Researcher: How does a nanobody grip a surface that mixes greasy side chains, charged groups and exposed backbone? The target is the replication protein A 70 kDa DNA-binding subunit B/D first OB fold domain-containing protein from Microthlaspi erraticum.

Target sequence: MATISKISELTPHRNDWTIRVMVLKKWSEMVDGGGDILRFLLVDDYGGKIPAIVGPGTNLYAHFDDVMHENKWKIITGFNVEFSPPGFRFAVNEQTIILTGETDLHNGYGVFRDHYMTSRDTMMS

Starting nanobody: DVQLVESGGGLVQPGGSLRLSCAASESSFSGYSAGWYRQGPGEQRELVAVIMGRGTLVSADSVKGRFTISRDNAKNMVYLLMSNLRPEDTAVYYCNRGSGEDWGQGTQVTVSS

The two are predicted to dock like this:
């Protein structure tokens, strides 16, 4: 049984994360010498935000373009976490999710109660 | 469009058990995620449990240790085994597959003395 992790807990040391996020923004970016890169900004219920890109692979762009849409919640597993390239973002230590052919998604619609009694302050008092 | 049909609901005493079933017509659960949701009277729909396409299991904290999602690809069925049921588990239960947003009629579970 996997635990839903917060965006703030993600690190590049693992690739078996499970998160529940909403797609806040979705866009395509044209790059030199290649086709378009599909990008997302993902948010969770805890105020975390993380950029994501679709990695290389046959039909991956079309797949994620079809199943990920702005303002829709998803449960996502099977992705890589990497540090964002230097000079690409505001922060040097910014992390990026890489969506791959191993990535699974499910409809994350509805309330998903990460029990309030698991809040650090409430549990520790 | 995939047609999903929920069944197995009913009236049960607190502490009892039920097994819900989800059948897919003309399409396979194989390679797709599947999930169970519930909605009580006057409540928002709640995500209950998910089995991801590669087998990762996720469940809401409120049902951890009590509900088990499973899949039988040969029968093209997804199940929710519910045990130690409580009155707050009373709801209409729905299943879906993957990122689908079509909802069926669901199956009613009522937990009452």
């Amino acid at each position: 049984m996997a635990t839903i992790s917060k965006i703030s807990e993600l690190t590049p040391h693992r690739n078996d994360w499970t998160i529940r996020v909403m797609v806040l923004k979705k866009w395509s970016e044209m790059v030199d010498g290649g086709g378009d890169i599909l990008r997302f900004l993902l948010v969770d219920d805890y105020g975390g935000k993380i950029p994501a890109i679709v990695g290389p692979g046959t039909n991956l762009y079309a797949h994620f373009d079809d199943v990920m849409h702005e303002n829709k919640w998803k449960i996502i597993t099977g992705f890589n976490v990497e540090f964002s390239p230097p000079g690409f973002r505001f922060a040097v230590n910014e992390q990026t999710i890489i969506l791959t052919g191993e990535t699974d998604l499910h409809n994350g619609y509805g309330v998903f109660r990460d029990h309030y009694m698991t809040s650090r302050d409430t549990m520790m008092s | 469009d995939v047609q999903l049909v929920e069944s197995g609901g009913g009236l049960v005493q607190p502490g009892g058990s039920l097994r819900l079933s989800c059948a897919a017509s003309e399409s396979s659960f194989s390679g797709y995620s599947a999930g169970w949701y519930r909605q009580g009277p006057g409540e928002q729909r709640e995500l209950v449990a998910v089995i991801m396409g590669r087998g990762t299991l996720v469940s809401a904290d409120s049902v951890k240790g009590r509900f088990t999602i499973s899949r039988d690809n040969a029968k093209n069925m997804v199940y929710l085994l519910m045990s130690n049921l409580r009155p707050e588990d009373t709801a209409v239960y729905y299943c879906n597959r993957g990122s689908g947003e079509d909802w069926g009629q669901g199956t009613q579970v009522t937990v009452s003395s």

Modeller: It has to cover the greasy patches while finding partners for the polar groups it buries. Every structure and binding effect here is a computational prediction, with no experimental measurement behind it. Numbering runs sequentially along each chain, and each mutant alters the parent, the best binder so far.

Researcher: Start with V to N at position 58 in CDR2, where valine rests against target I4 and F112. What is the consequence for binding?

Modeller: Predicted binding is greatly reduced, and no reliable pose emerges. Asparagine's polar amide probably suits this hydrophobic patch poorly.

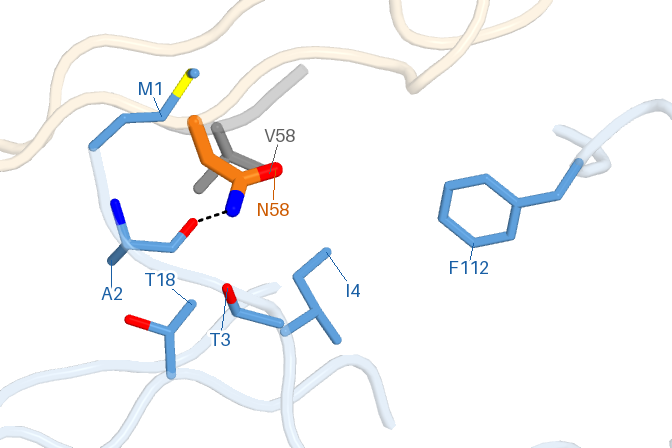
V to N at position 58, with the old side chain gray, the new one orange and target residues, including I4 and F112, blue. In every panel, a dashed line is a polar contact in that particular model; the text counts only contacts that most of the models share.

Researcher: Binder G53, in CDR2, hydrogen-bonds through its backbone to target D104. Is binding impaired by G to L at position 53?

Modeller: No, it is predicted to be enhanced, and this mutant becomes the parent. Leucine keeps the same backbone bond and adds no steady contact, so the contacts leave the gain unexplained.

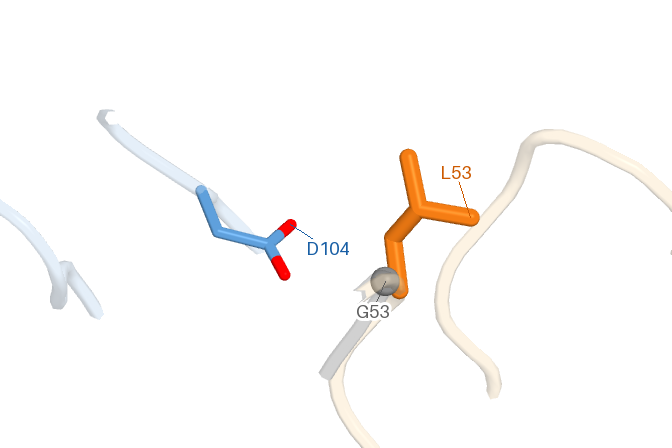
G to L at position 53, beside target D104.

Researcher: Binder T56, in CDR2, grazes target A2, T18 and T77. Does T to A at position 56 enhance binding?

Modeller: No, it reduces modelled binding. Alanine brushes only A2, and binder D61 loses its backbone bond to target R113 and its packing against H115. Threonine may help seat this stretch of the binder.

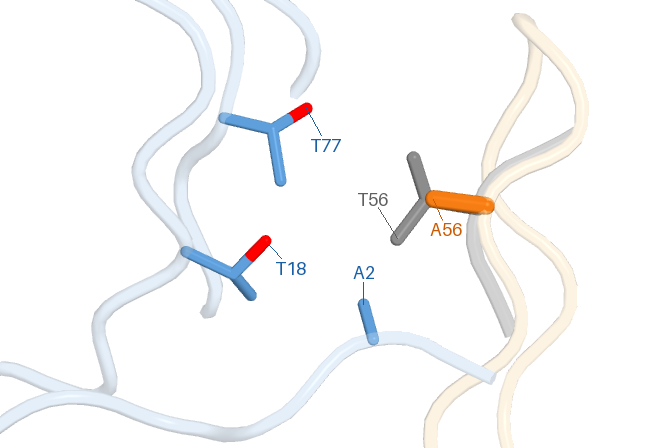
T to A at position 56, with target A2, T18 and T77.

Researcher: In CDR1, the backbone of binder G35 hydrogen-bonds to target H106. Is G to K at position 35 favourable or unfavourable?

Modeller: Strongly unfavourable in the prediction, with no dependable pose. There is probably too little room beside H106 for a long, charged side chain.

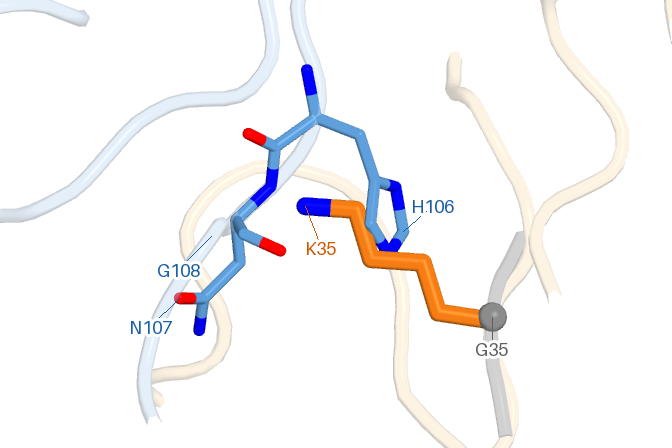
G to K at position 35, overlaid on the parent's pose, with target H106, N107 and G108.

Researcher: Binder V50, in CDR2, lies against target H106. Does V to R at position 50 gain or lose affinity?

Modeller: It loses much of its predicted affinity, and its placement is uncertain. Arginine likely crowds the histidine ring and brings charge where a compact, nonpolar group fits.

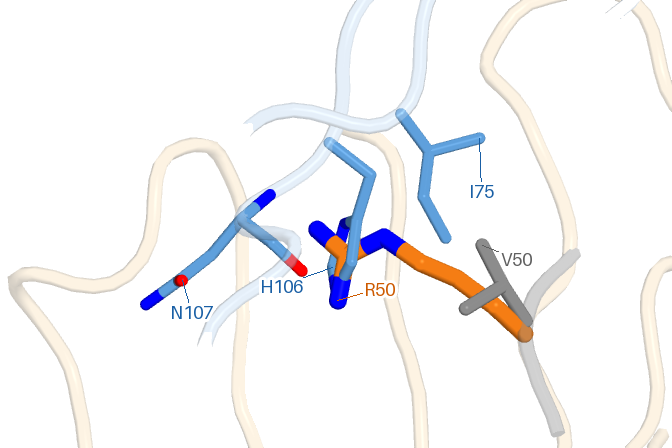
V to R at position 50, overlaid on the parent's pose, with target I75, H106 and N107.

Researcher: Consider M to F at position 52, R to F at position 54 and L to F at position 57, all in CDR2. M52 covers target I75, T77 and D104 through H106. R54 forms a salt bridge with target E102 and hydrogen bonds with G101 and D104. L57 touches target M1 and pairs backbones with A2. Summarise the effect.

Modeller: Computed binding falls sharply, leaving no trustworthy pose. Losing the salt bridge or accommodating rigid rings could be responsible, but this mutant cannot separate them.

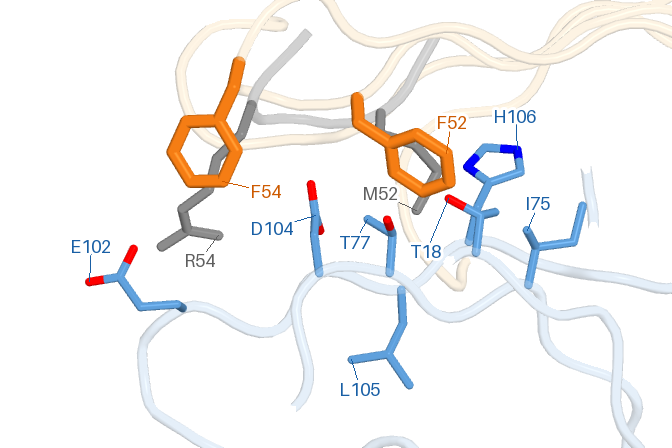
M to F at position 52 and R to F at position 54, with target I75, T77, E102 and D104.

Researcher: Now combine G to A at position 35, R to S at position 54 and L to A at position 57. The old residues meet target H106, E102 and M1, respectively. Is binding impaired?

Modeller: Yes, severely in the prediction, and no convincing complex forms. Crowding at 35 and lost side-chain contacts at 54 and 57 are all plausible causes.

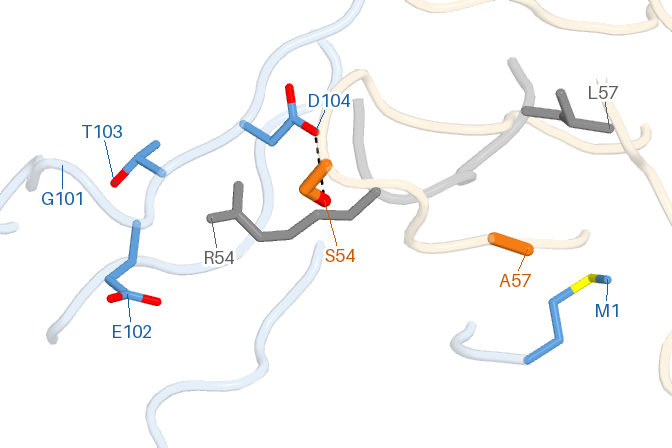
R to S at position 54 and L to A at position 57, with target M1, E102 and D104.

Researcher: Take G to W at position 35, L to I at position 57 and S to Q at position 59. G35 bonds to target H106, while L57 and S59 both touch target M1. Does this enhance binding?

Modeller: No, expected binding is far weaker, and the pose is unresolved. Tryptophan's bulk is a likely problem, though the other substitutions may contribute.

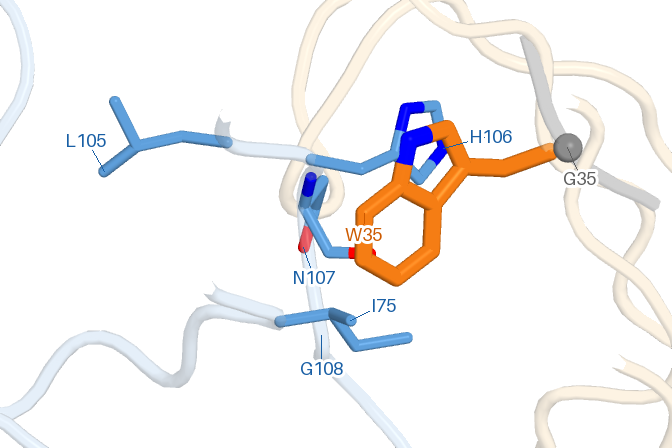
G to W at position 35, overlaid on the parent's pose, with target I75 and L105 through G108.

Researcher: Binder R97, in CDR3, only skims target H106. Is R to Y at position 97 favourable or unfavourable?

Modeller: Unfavourable, as modelled. Tyrosine skims H106 just as lightly, so the contacts offer no clear reason.

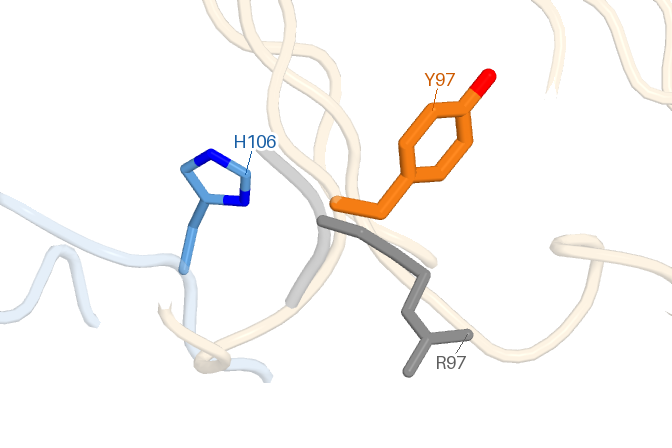
R to Y at position 97, beside target H106.

Researcher: What about R to T at position 54 alone, where arginine engages target G101, E102 and D104? Is affinity gained or lost?

Modeller: Predicted affinity drops steeply, with no credible pose. Threonine is short and uncharged, so it probably cannot replace arginine's pairing with E102 or its reach to the G101 backbone.

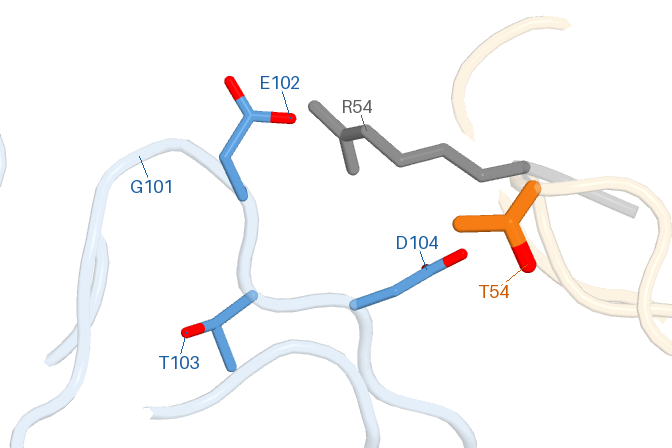
R to T at position 54, overlaid on the parent's pose, with target G101 through D104.

Researcher: And L to F at position 57 alone, where leucine contacts target M1 and A2? Summarise the consequence.

Modeller: Much weaker computed binding. Phenylalanine keeps both contacts, and binder K64 now touches target M1, but binder D61 leaves target H115. The ring may shift how the binder sits, although these small changes hardly explain so large a loss.

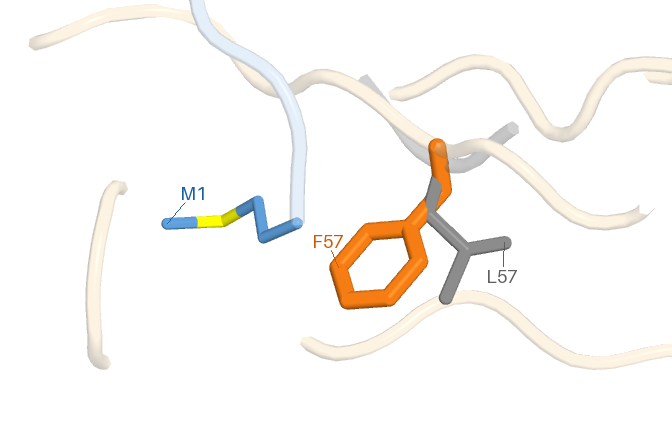
L to F at position 57, beside target M1.

Researcher: Binder A34, in CDR1, makes only glancing contact with target H106. Does A to S at position 34 impair binding?

Modeller: Yes, predicted binding is impaired. Serine's contact is equally faint, while binder W103 loses its packing against target Y109. That suggests an indirect effect on the binder's shape.

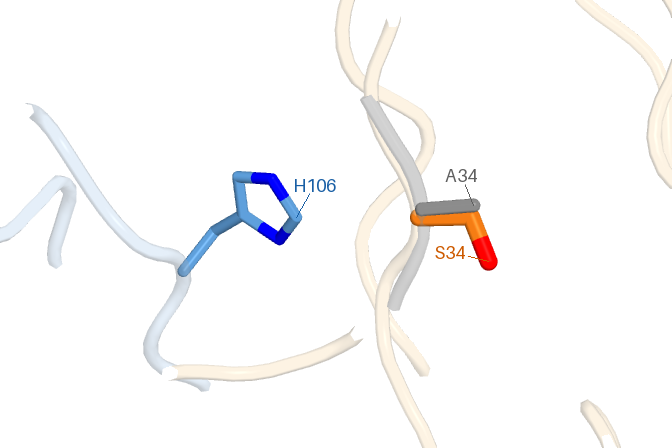
A to S at position 34, beside target H106.

Researcher: Try G to P at position 35, M to I at position 52 and R to Y at position 97. All three old residues adjoin target H106, with M52 also spanning the patch around I75. Is binding enhanced?

Modeller: No, modelled binding is greatly reduced, without a reliable pose. The tyrosine is already unfavourable alone. Proline's constrained backbone and isoleucine's branching may add to the damage, but their shares are unknown.

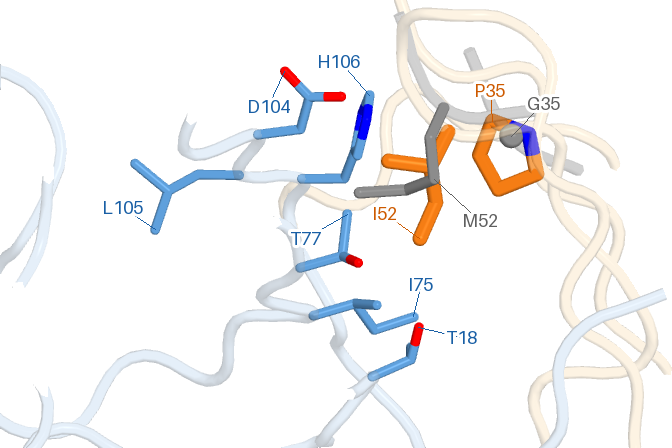
M to I at position 52 and G to P at position 35, with target I75, T77 and H106.

Researcher: In CDR3, take G to L at position 98, S to R at position 99 and E to I at position 101. The G98 backbone bonds to target H106 and N107, S99 lightly brushes the area around target V67, and E101 forms a salt bridge with target K72. Does this mutant gain or lose affinity?

Modeller: It gains a great deal of predicted affinity and becomes the parent. L98 nestles against target V67 and L105. R99 reaches the target helix, hydrogen-bonding to H63, forming a salt bridge with D66 and touching V67. I101 has no lasting contact. Elsewhere, binder T56 and V58 gain packing against target T77 and I75, respectively.

The new hydrophobic and charged contacts apparently outweigh losing the K72 salt bridge and hydrogen bonds from binder positions 61, 98 and 100. No single substitution can take the credit.

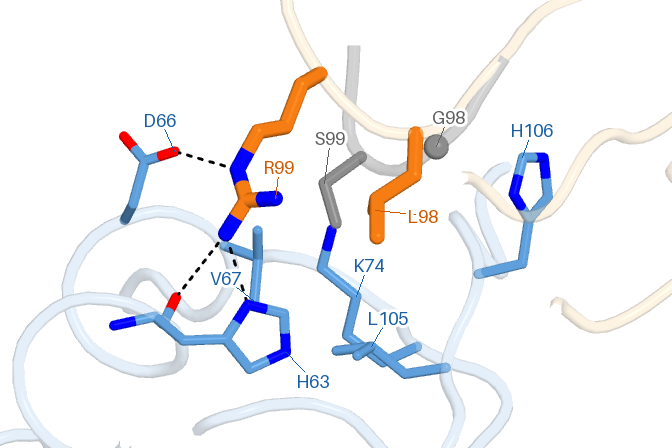
S to R at position 99 and G to L at position 98, with the old binder overlaid on the new pose, near target H63, D66, V67 and L105.

Researcher: Consider V to Q at position 50, R to E at position 54 and T to S at position 56. The old residues contact target H106, E102 and T77, respectively. Favourable or unfavourable?

Modeller: Highly unfavourable by prediction, with no well-defined pose. Glutamate may be repelled by target E102 and D104, though altered packing at 50 and 56 could matter too.

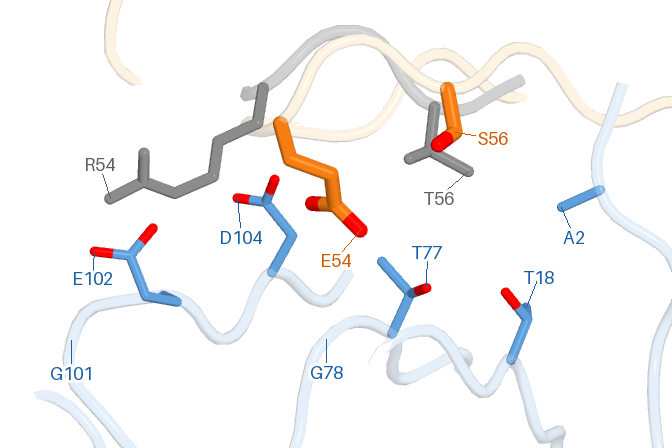
R to E at position 54 and T to S at position 56, overlaid on the parent's pose, with target T77, E102 and D104.

Researcher: What follows from T to L at position 56, where the parent's threonine sits against target T77?

Modeller: Greatly reduced predicted binding. Leucine touches target A2 as well as T77, and binder Y37 and L98 gain packing against target Y109 and H106, respectively. However, binder L47 loses target G108, and binder D61 loses target H115. The larger side chain may tilt the interface, so added contacts need not mean a better fit.

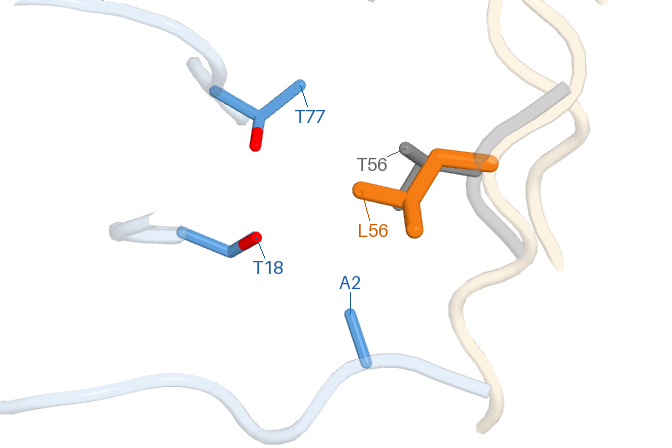
T to L at position 56, with target A2, T18 and T77.

Researcher: Which design comes out best overall?

Modeller: The one carrying G to L at position 53, G to L at position 98, S to R at position 99 and E to I at position 101. Its predicted binding is far better than the starting nanobody's, and its interface is confidently modelled.

Final sequence: DVQLVESGGGLVQPGGSLRLSCAASESSFSGYSAGWYRQGPGEQRELVAVIMLRGTLVSADSVKGRFTISRDNAKNMVYLLMSNLRPEDTAVYYCNRLRGIDWGQGTQVTVSS

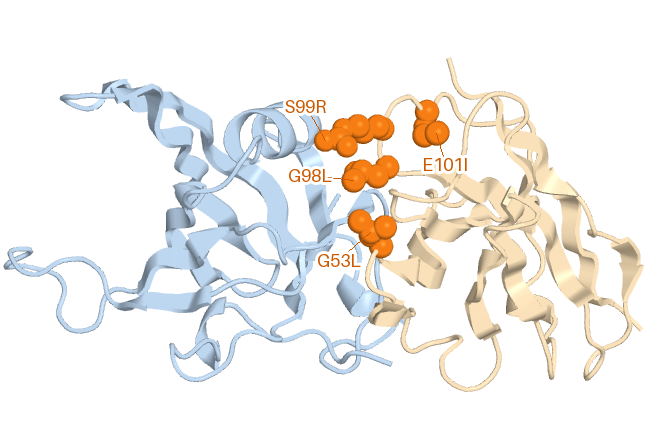
The whole final complex, with the target pale blue, the binder pale orange and side chains that differ from the start as orange spheres.

Researcher: What does this target want from a binder?

Modeller: The predictions favour a close fit around target H106, with hydrogen bonds from binder S33, Y37 and N96, glycine at 35 and compact valine at 50. Binder framework residues 44 to 47 hold the target loop around V111, though no mutant probes them.

In CDR2, they favour keeping methionine at 52 over the target's I75 patch, leucine at 53, arginine at 54 facing acidic target E102, threonine at 56, leucine at 57 and hydrophobic valine at 58. In CDR3, they favour nonpolar leucine at 98 and positive arginine at 99 against the target helix, as a set with isoleucine at 101.

They argue against bulk or charge at binder positions 35 and 50, a polar amide at 58, an aromatic ring at 57 and removing the arginine at 54. Even lightly touching positions deserve care: serine at 34, tyrosine at 97, and either alanine or leucine at 56 all weaken predicted binding.